# A nanobody against a Sphingomonadaceae PilZ domain protein

This site on a PilZ domain-containing protein from Sphingomonadaceae poses a mixed chemical problem. A largely nonpolar helix lies beside a strand with exposed backbone, and arginines and aspartates border both. A binder has to cover the greasy surface without leaving buried polar groups unpaired. All structures and binding effects here are computed estimates, untested by experiment.

Target sequence: MASRWRRRRVCELRAEGMAQMVALRDISGSGARLDTRHPPALGAQVELRHPHAGSIIARVSEIGEGEIRISFDRQEGSVAFALGAIAADMTRD

Starting nanobody: QVQLQESGGGLVQAGGSLRLSCAASGNTFSIFLMGWYRQAPGKERELVASIISGGSTYYADSVKGRFTISRDNAKNTVYLQMNSLKPEDTAVYYCAALESDSDLRYFFGGDGQNYWGQGTQVTVSS

Co-folded model of the target and the binder:
């Protein structure tokens, strides 16, 4: 049960010439919190690729313990990306 | 607690129309997004259409121009008008609602934000 919805949270984060798999903690039209072991630098431009919602460009706005917050730079595309990620995660129980 | 009750499904010939309804009841104050998902046999559930409290709508590419989502806030009800139906639209259609705010804040792994109806069958025959 838990493993299925965890897979729907996983994204690819591309930054600083590298790619890593990260997990979404939350998302909104303005940004996201991500679990990561290898945070990019504060202020770095990143690309977040979601298997169902497509890709979005963002910047690292906070770095915390095992997580980062990213902010979305392009307002008109960010709601569509958030809706796609949310839709992929919503399941019937 | 929010309850969603769907109606309007059924059997229709290709080219025909159906109107689905989903009435929300209970503590609906924080329901910011309502929408329709569908699931055909052997396929994953997919978003069909959604509407947020500000009135903005979203449609899957496969239904654009044929389906229209609308909301009656006084009745806490969303509608899906389905026109020009195709056999490929055959599925169980589920109403969904999301507790959130105007920025669509969503917490992964948290089960208290989303609500689902029971589903209503739509069958489009050739």
């Amino acid at each position: 049960m838990a493993s299925r919805w965890r897979r729907r949270r996983v994204c690819e984060l591309r930054a600083e010439g590298m790619a890593q798999m990260v997990a979404l903690r939350d998302i909104s039209g303005s940004g996201a919190r991500l679990d990561t072991r290898h945070p990019p630098a504060l202020g770095a431009q990143v690309e977040l690729r979601h298997p169902h919602a497509g890709s979005i460009i963002a910047r690292v706005s906070e770095i915390g313990e095992g997580e980062i917050r990213i902010s979305f730079d392009r307002q008109e595309g960010s709601v569509a990306f958030a809706l796609g990620a949310i839709a992929a995660d919503m399941t019937r129980d | 607690q929010v309850q969603l009750q769907e109606s309007g499904g059924g059997l229709v010939q290709a080219g025909g129309s159906l109107r689905l309804s989903c009435a929300a009841s209970g503590n609906t104050f924080s329901i910011f997004l309502m929408g329709w998902y569908r699931q055909a046999p052997g396929k994953e559930r997919e978003l069909v259409a959604s509407i947020i409290s500000g009135g903005s709508t979203y449609y899957a590419d496969s239904v654009k121009g044929r389906f229209t989502i609308s909301r009656d806030n006084a009745k806490n009800t969303v509608y899906l008008q389905m026109n020009s139906l195709k056999p490929e639209d055959t599925a169980v259609y589920y109403c969904a609602a999301l507790e959130s705010d105007s920025d669509l804040r969503y917490f992964f792994g948290g089960d208290g934000q989303n609500y689902w109806g029971q589903g209503t069958q739509v069958t489009v025959s050739s």

Numbering is sequential along each chain and follows no antibody scheme. Every mutation is made in the template, meaning the best binder so far.

In the starting model, the binder's framework and its CDR2 and CDR3 loops cover the target helix that runs from Val79 to Thr91. CDR3 also pairs with the backbone of the target strand at Arg25 and Ile27.

## The helix end and the strand edge

Trial 1 changes tyrosine 58 to phenylalanine, phenylalanine 107 to histidine and asparagine 114 to arginine. The original residues touch target Leu83, Asp26 and Met90, respectively. With these mutations included, the binder is predicted to outbind the starting design, and it becomes the template.

Phe58 adds target Ala53 and Gly84, His107 stays against Asp26, and Arg114 hydrogen bonds to the backbone of Met90 and Arg92. These gains may outweigh the like charge of target Arg92 and the loss of binder Asp103's hydrogen bonds, though no single mutation can take the credit.

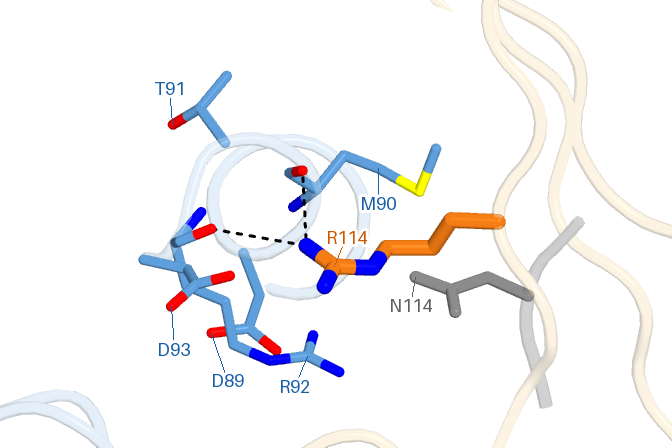
Asparagine 114 to arginine, with the old side chain gray, the new one orange and target Asp89 through Asp93 blue. Here and below, any dashes link polar atoms that lie close in one sampled model; the description keeps to bonds found in a majority of the models.

Trial 2 changes arginine 114 to aspartate, replacing the side chain that bonds to target Met90 and Arg92. This binder falls far below the template in predicted binding. Asp114 only grazes those residues. A helix end exposes carbonyl oxygens, which probably welcome a long, positive hydrogen bond donor and repel a carboxylate.

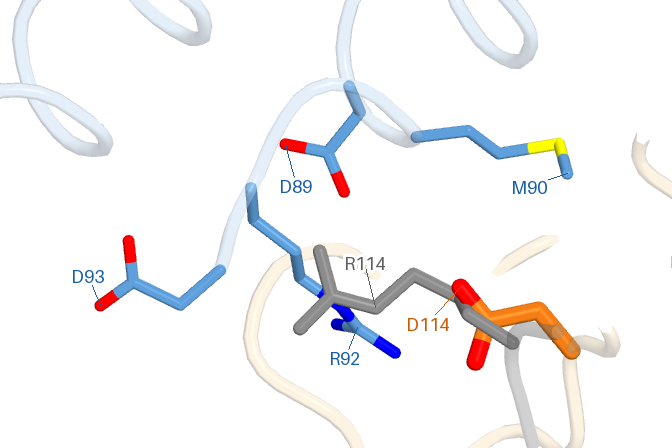
Arginine 114 to aspartate, beside target Asp89, Met90, Arg92 and Asp93.

Trial 3 changes tyrosine 106 to isoleucine, phenylalanine 108 to histidine and aspartate 111 to arginine. Tyr106 pairs with the backbone of target Ile27, rests on Ile86 and bonds to Asp89 and Arg92. Phe108 pairs with target Arg25 and lies among Arg9, Leu24 through Ile27, Ala85 and Asp89, while binder Asp111 skims target Arg92.

The mutations are expected to lower affinity sharply. Ile106 keeps only target Ile86, His108 keeps only Asp89, and Arg111 finds no lasting partner. Losing the strand pairing is the likely cost.

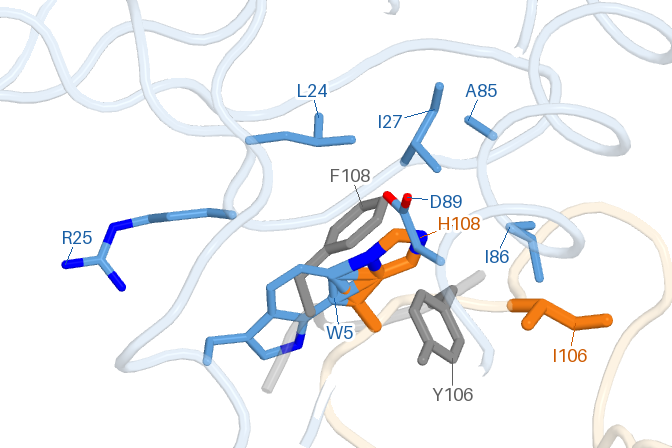
Phenylalanine 108 to histidine and tyrosine 106 to isoleucine, near target Arg25, Ile27, Ile86 and Asp89.

Trial 4 changes glycine 109 to tyrosine, glycine 110 to tryptophan and arginine 114 to threonine. Both glycines brush target Arg92, and the arginine bonds to the helix end. The variant shows greatly reduced binding in the model. The binder shifts, with Trp110 on target Ile86 and Thr114 on Met90, and binder Tyr106 loses its bonds to target Ile27 and Asp89. A stiffer, bulkier loop or the shorter reach of threonine could be responsible.

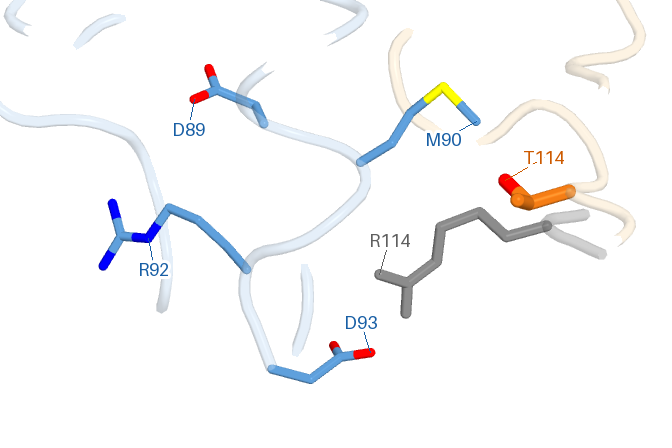
Arginine 114 to threonine, beside target Asp89, Met90, Arg92 and Asp93.

Trial 5 changes phenylalanine 58 to tyrosine and tyrosine 106 to isoleucine. The former covers target Ala53, Leu83 and Gly84, and the latter bridges strand and helix. With this pair present, the binder is predicted to trail the template badly. Tyr58 trades target Ala53 for a bond to the His52 backbone. Ile106 keeps the strand pairing but loses target Asp89 and Arg92, suggesting that the tyrosine's hydroxyl matters, although neither mutation is isolated.

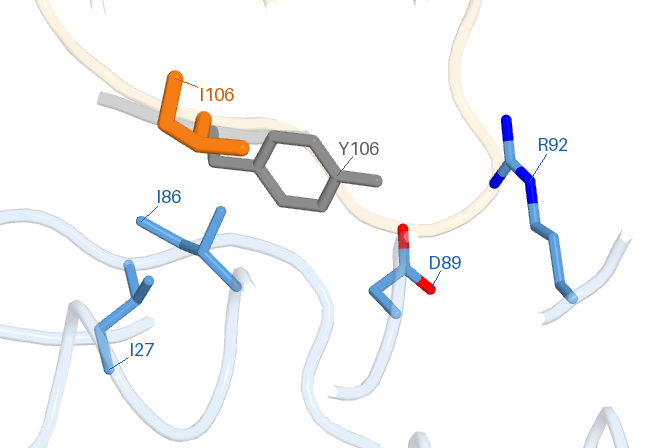
Tyrosine 106 to isoleucine, with target Ile27, Ile86, Asp89 and Arg92.

## Along the CDR3 loop

Trial 6 changes aspartate 101 to glutamate, at a position with no stable target contact. The mutation is expected to raise affinity and is carried forward in the template. Glu101 also stays clear of the target, so the contacts do not explain the gain.

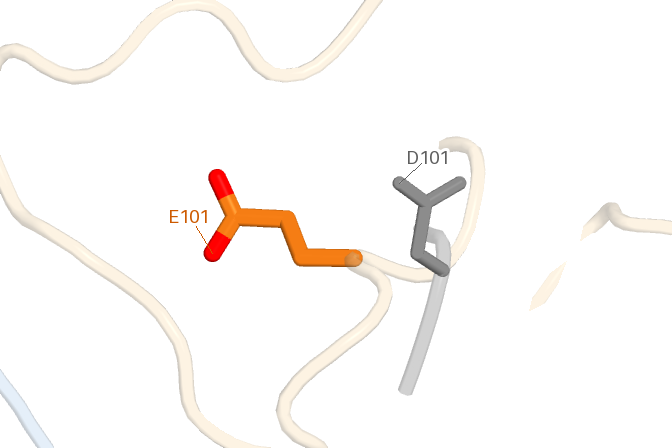
Aspartate 101 to glutamate, with no target residue near enough to draw.

Trial 7 changes phenylalanine 108 to tryptophan, in the pocket between the target strand and Ala85 and Asp89. The variant shows reduced predicted binding. Trp108 keeps the same neighbors and adds a hydrogen bond to target Asp89, but binder Gly110 loses its backbone bond to target Arg92. The larger ring may displace the adjoining loop.

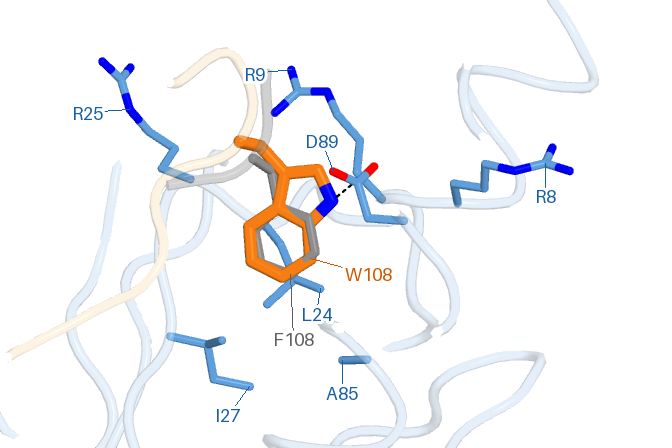
Phenylalanine 108 to tryptophan, among target Arg9, Leu24, Arg25, Ile27, Ala85 and Asp89.

Trial 8 again changes arginine 114 to aspartate, now in the Glu101 template, where the arginine still bonds to target Met90 and Arg92. As long as it carries this mutation, the binder is expected to underperform the template by a wide margin. Asp114 scarcely reaches target Met90, supporting the idea that this spot suits a long donor.

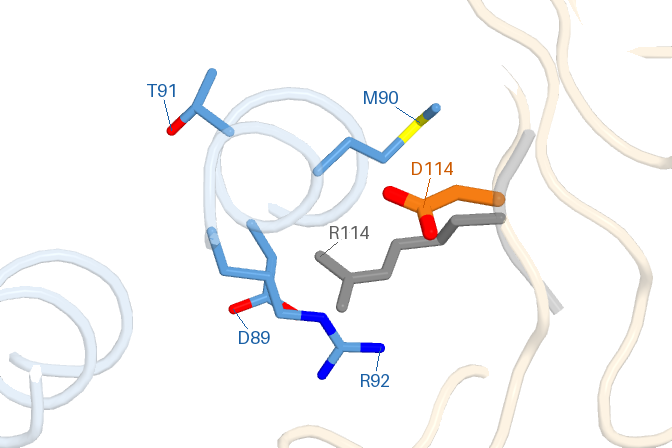
Arginine 114 to aspartate, beside target Asp89 through Arg92.

## The helix face and the neighboring strand

Trial 9 changes isoleucine 52 to leucine and glycine 112 to aspartate. The isoleucine rests on target Leu83, and the glycine grazes Arg92. This binder outperforms the template in computed binding and replaces it. The new residues keep those same contacts, while binder Leu33 gains target Ile86 and binder Ser50 gains Leu83. A closer fit on the helix or attraction between Asp112 and target Arg92 may help.

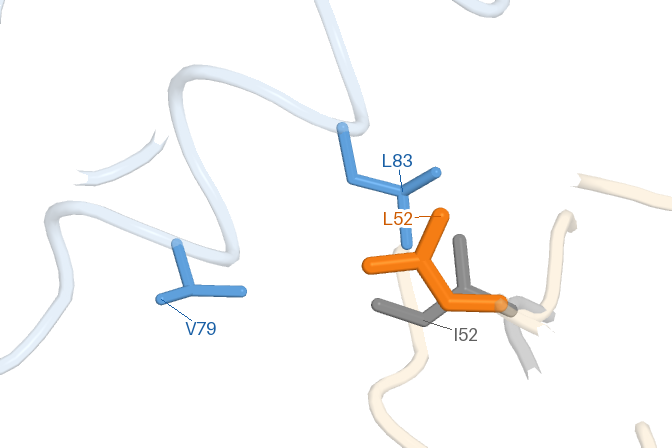
Isoleucine 52 to leucine, near target Val79 and Leu83.

Trial 10 changes phenylalanine 32 to tyrosine, serine 56 to isoleucine and phenylalanine 108 to histidine. Phe32, in CDR1, touches target Ile86, Ser56 skims Val79 and Leu83, and Phe108 fills its pocket. The set is expected to lower affinity greatly. In a shifted pose, Ile56 meets target Val79 and Ala80, Tyr32 nearly leaves Ile86, and His108 moves to Arg7, Asp26 and Ile86 without strand pairing. Histidine may be too small and polar for the pocket.

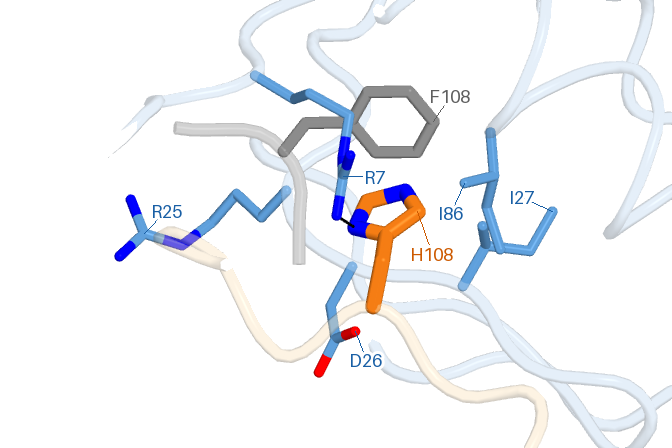
Phenylalanine 108 to histidine, with the old binder overlaid on the new pose near target Arg7, Asp26 and Ile86.

Trial 11 changes leucine 52 to valine, phenylalanine 108 to isoleucine and arginine 114 to threonine. These positions contact target Leu83, the pocket and the helix end, respectively. The variant shows far weaker modeled binding. It has no reliable pose from which to read contacts, but shrinking side chains across the interface plausibly removes too much support.

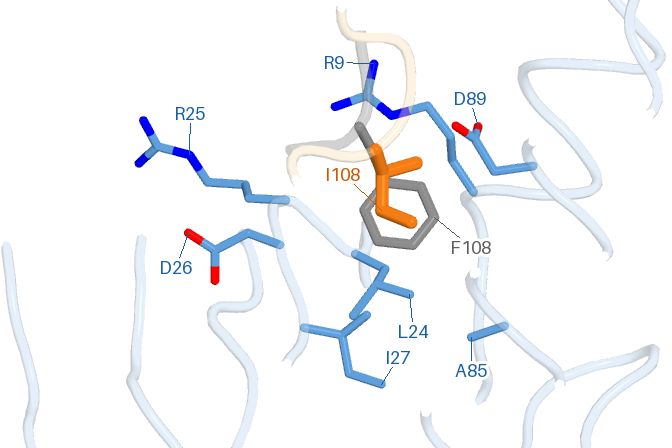
Phenylalanine 108 to isoleucine, with target Arg9, Leu24 through Ile27, Ala85 and Asp89.

Trial 12 changes leucine 104 to serine, tyrosine 106 to arginine and aspartate 112 to tryptophan. Leu104 lightly touches target Ile27 through Gly29, Tyr106 bridges strand and helix, and Asp112 grazes target Arg92. With these included, the binder is predicted to fall far short of the template. The pose moves, Ser104 and Arg106 lack steady partners, and Trp112 pairs with target Trp5. That new contact apparently cannot replace the tyrosine bridge.

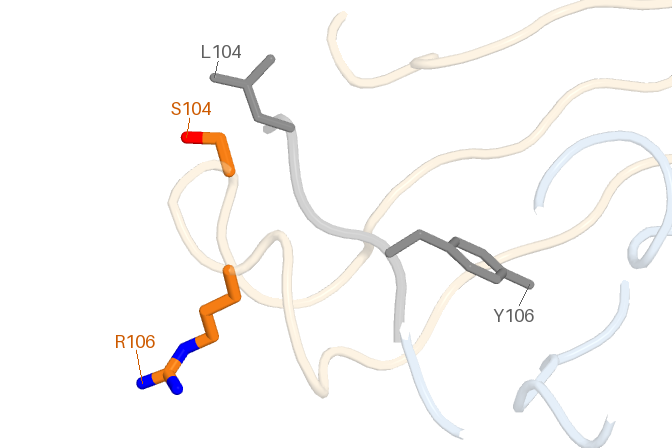
Tyrosine 106 to arginine and leucine 104 to serine, with the old binder overlaid on the new pose and no target residue in drawing range.

Trial 13 changes leucine 33 to methionine, glycine 109 to aspartate and aspartate 112 to valine. Leu33 lies on target Leu83, Ile86 and Ala87, while the others brush Arg7 and Arg92, respectively. This binder roughly matches the template in predicted binding, and the template stays.

Met33 swaps target Ile86 for Met90, Asp109 forms salt bridges with target Arg9 and Arg25, and Val112 has no steady partner. Binder Tyr106 and Arg114 lose their bonds to target Arg92, which bonds to the CDR3 backbone instead. Gains and losses may cancel.

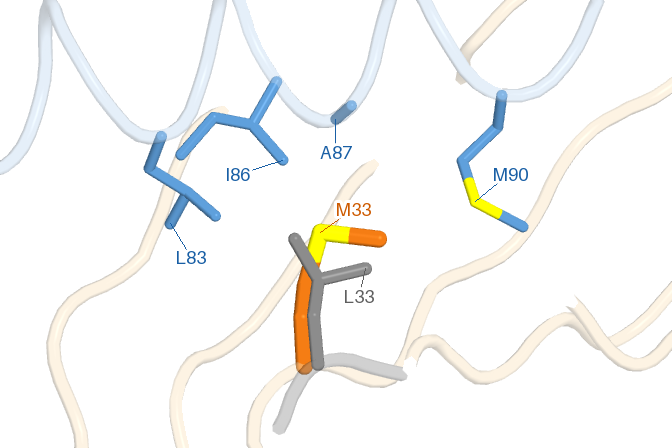
Leucine 33 to methionine, against target Leu83, Ile86, Ala87 and Met90.

## The patch around target Leu83

Trial 14 changes leucine 33 to proline and phenylalanine 58 to glycine. Both cover target Leu83, with the leucine extending to Ile86 and Ala87 and the ring to Ala53 and Gly84. The pair is expected to lower affinity severely. No dependable pose emerges. Much nonpolar surface is removed, and proline may also distort the binder's backbone.

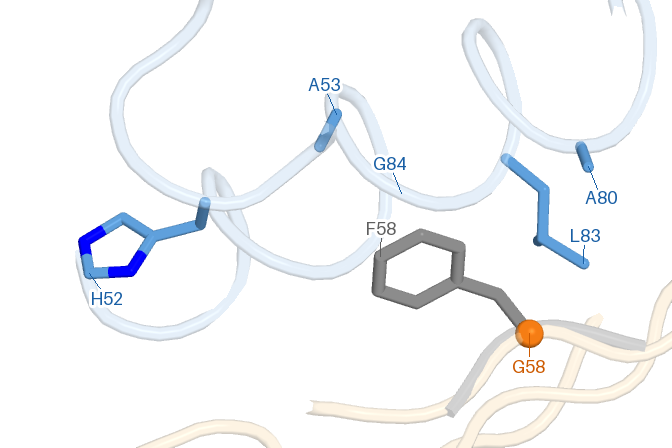
Phenylalanine 58 to glycine, with the variant overlaid on the earlier pose near target Ala53, Leu83 and Gly84.

Trial 15 changes only phenylalanine 58 to methionine, over target Ala53, Leu83 and Gly84. The variant shows much poorer predicted binding. Met58 retains just target Leu83, and binder Leu33 and Ser50 lose helix contacts, although binder Asp111 gains a salt bridge to target Arg92. A flat ring probably fits the shallow surface at Gly84 better than a flexible chain does.

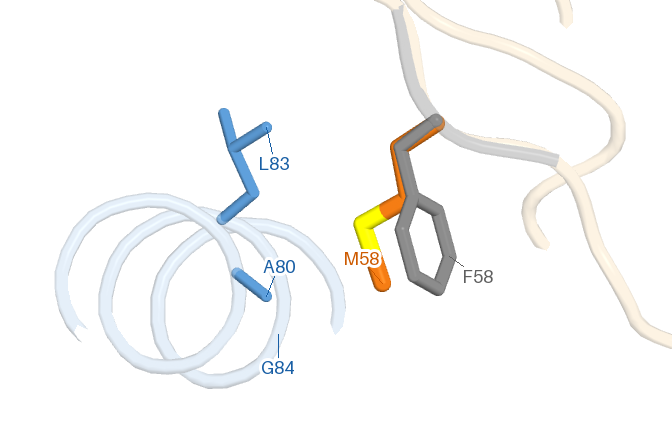
Phenylalanine 58 to methionine, with the old binder overlaid on the new pose near target Ala80, Leu83 and Gly84.

Trial 16 changes leucine 52 to valine, phenylalanine 58 to valine and arginine 114 to tyrosine. The first two share target Leu83, and the arginine holds the helix end. With all three present, the binder is expected to bind far less well than the template. Val52 loses contact, Val58 touches target Ala80 and Leu83, and Tyr114 meets Met90 and bonds to Arg92 without the former backbone bonds. Both regions of the helix seem less well held.

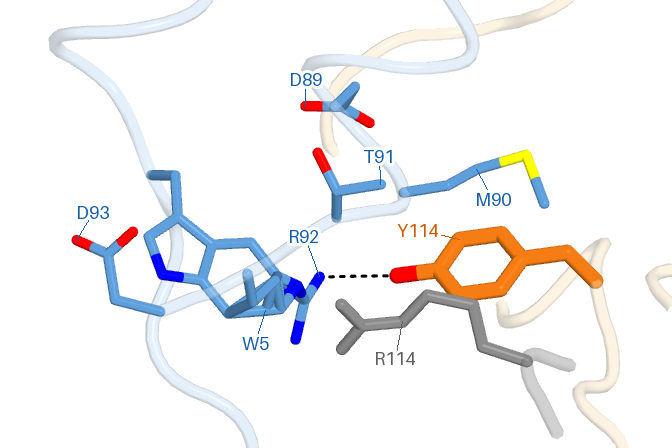
Arginine 114 to tyrosine, near target Trp5 and Asp89 through Asp93.

## Around target Asp89 and Met90

Trial 17 changes tyrosine 106 to isoleucine and arginine 114 to lysine. The tyrosine bonds to target Ile27, Asp89 and Arg92, and the arginine to Met90 and Arg92. This binder greatly underperforms the template in modeled binding. Lys114 still bonds to target backbone, at Asp89 and Met90, while Ile106 keeps only Ile27 and Ile86. Given trial 5, the missing tyrosine is the likelier cause, though lysine may contribute.

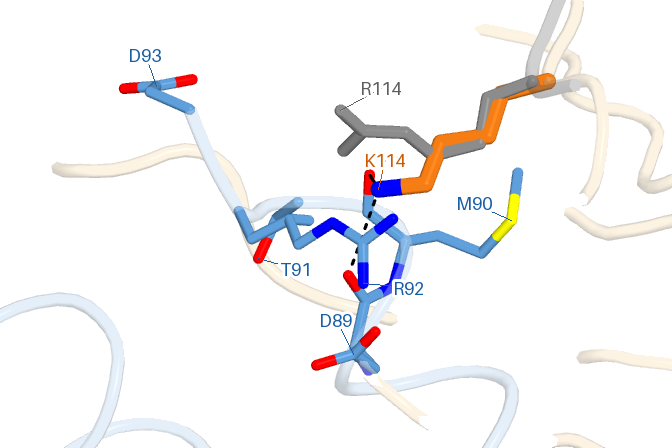
Arginine 114 to lysine, beside target Asp89 through Asp93.

Trial 18 changes phenylalanine 108 to tyrosine and aspartate 112 to tryptophan. The ring occupies the pocket, and the aspartate skims target Arg92. The mutations are expected to lower affinity. Trp112 makes no lasting contact. Tyr108 bonds to target Asp89 but leaves Asp26, Ile27 and Ala85, and binder Tyr106 loses Asp89. The added hydroxyl may compete for that carboxylate.

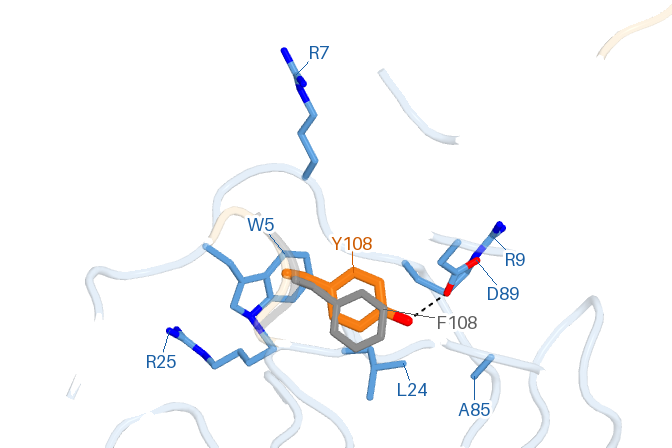
Phenylalanine 108 to tyrosine, among target Arg9, Leu24, Arg25, Ala85 and Asp89.

Trial 19 changes leucine 98 to tyrosine, where CDR3 leans on target Met90. The variant shows reduced computed binding. Tyr98 has no stable target contact, binder Leu33 loses target Leu83 and Ala87, and binder Tyr37 loses its bond to the Ala87 backbone. The ring is probably too bulky to let the helix sit as before.

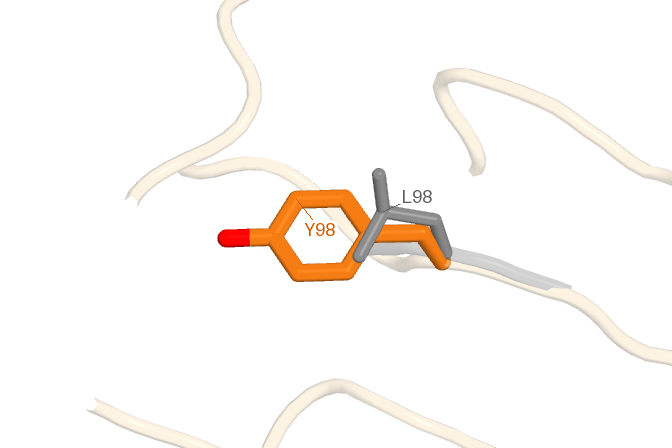
Leucine 98 to tyrosine, with the old binder overlaid on the new pose and no target residue near enough to draw.

## The whole interface

The best design is the template from trial 9, which is predicted to bind far better than the start. It carries Leu52, Phe58, Glu101, His107, Asp112 and Arg114.

Final nanobody: QVQLQESGGGLVQAGGSLRLSCAASGNTFSIFLMGWYRQAPGKERELVASILSGGSTFYADSVKGRFTISRDNAKNTVYLQMNSLKPEDTAVYYCAALESESDLRYHFGGDDQRYWGQGTQVTVSS

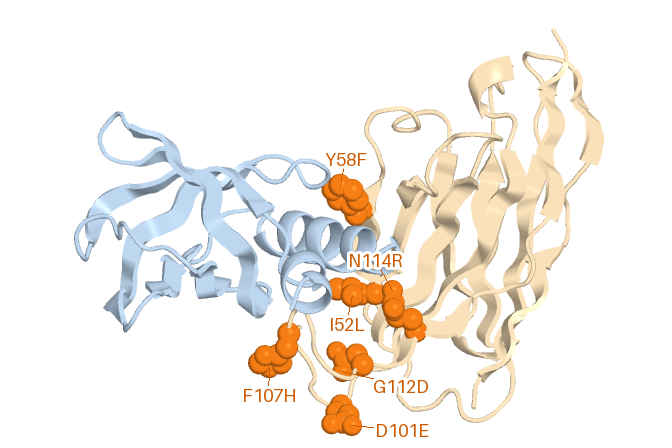
The final complex, with the target pale blue, the binder pale orange and side chains that differ from the start as orange spheres.

The predictions favor a binder that ties the target's strand to its helix with aromatic residues. Binder Phe108 suits the pocket beside target Ile27 and Ala85 better than tryptophan does, and binder Tyr106 combines strand pairing with hydrogen bonds to target Asp89 and Arg92. Every variant lacking that tyrosine fares much worse, though each carries other mutations too.

On the helix face, the models favor a flat, nonpolar ring at binder position 58 and a moderate aliphatic side chain at 98, supported by Leu33, Leu52 and the framework's Tyr37, Leu47 and Trp116. At the helix end they favor a long donor at 114, with arginine the best supported despite nearby target Arg92.

They disfavor an acid at binder position 114, loss of the ring at 58, 106 or 108, and extra bulk at 98 or 108. A new hydrogen bond or salt bridge brings no assured gain in predicted affinity when existing contacts give way to make room for it.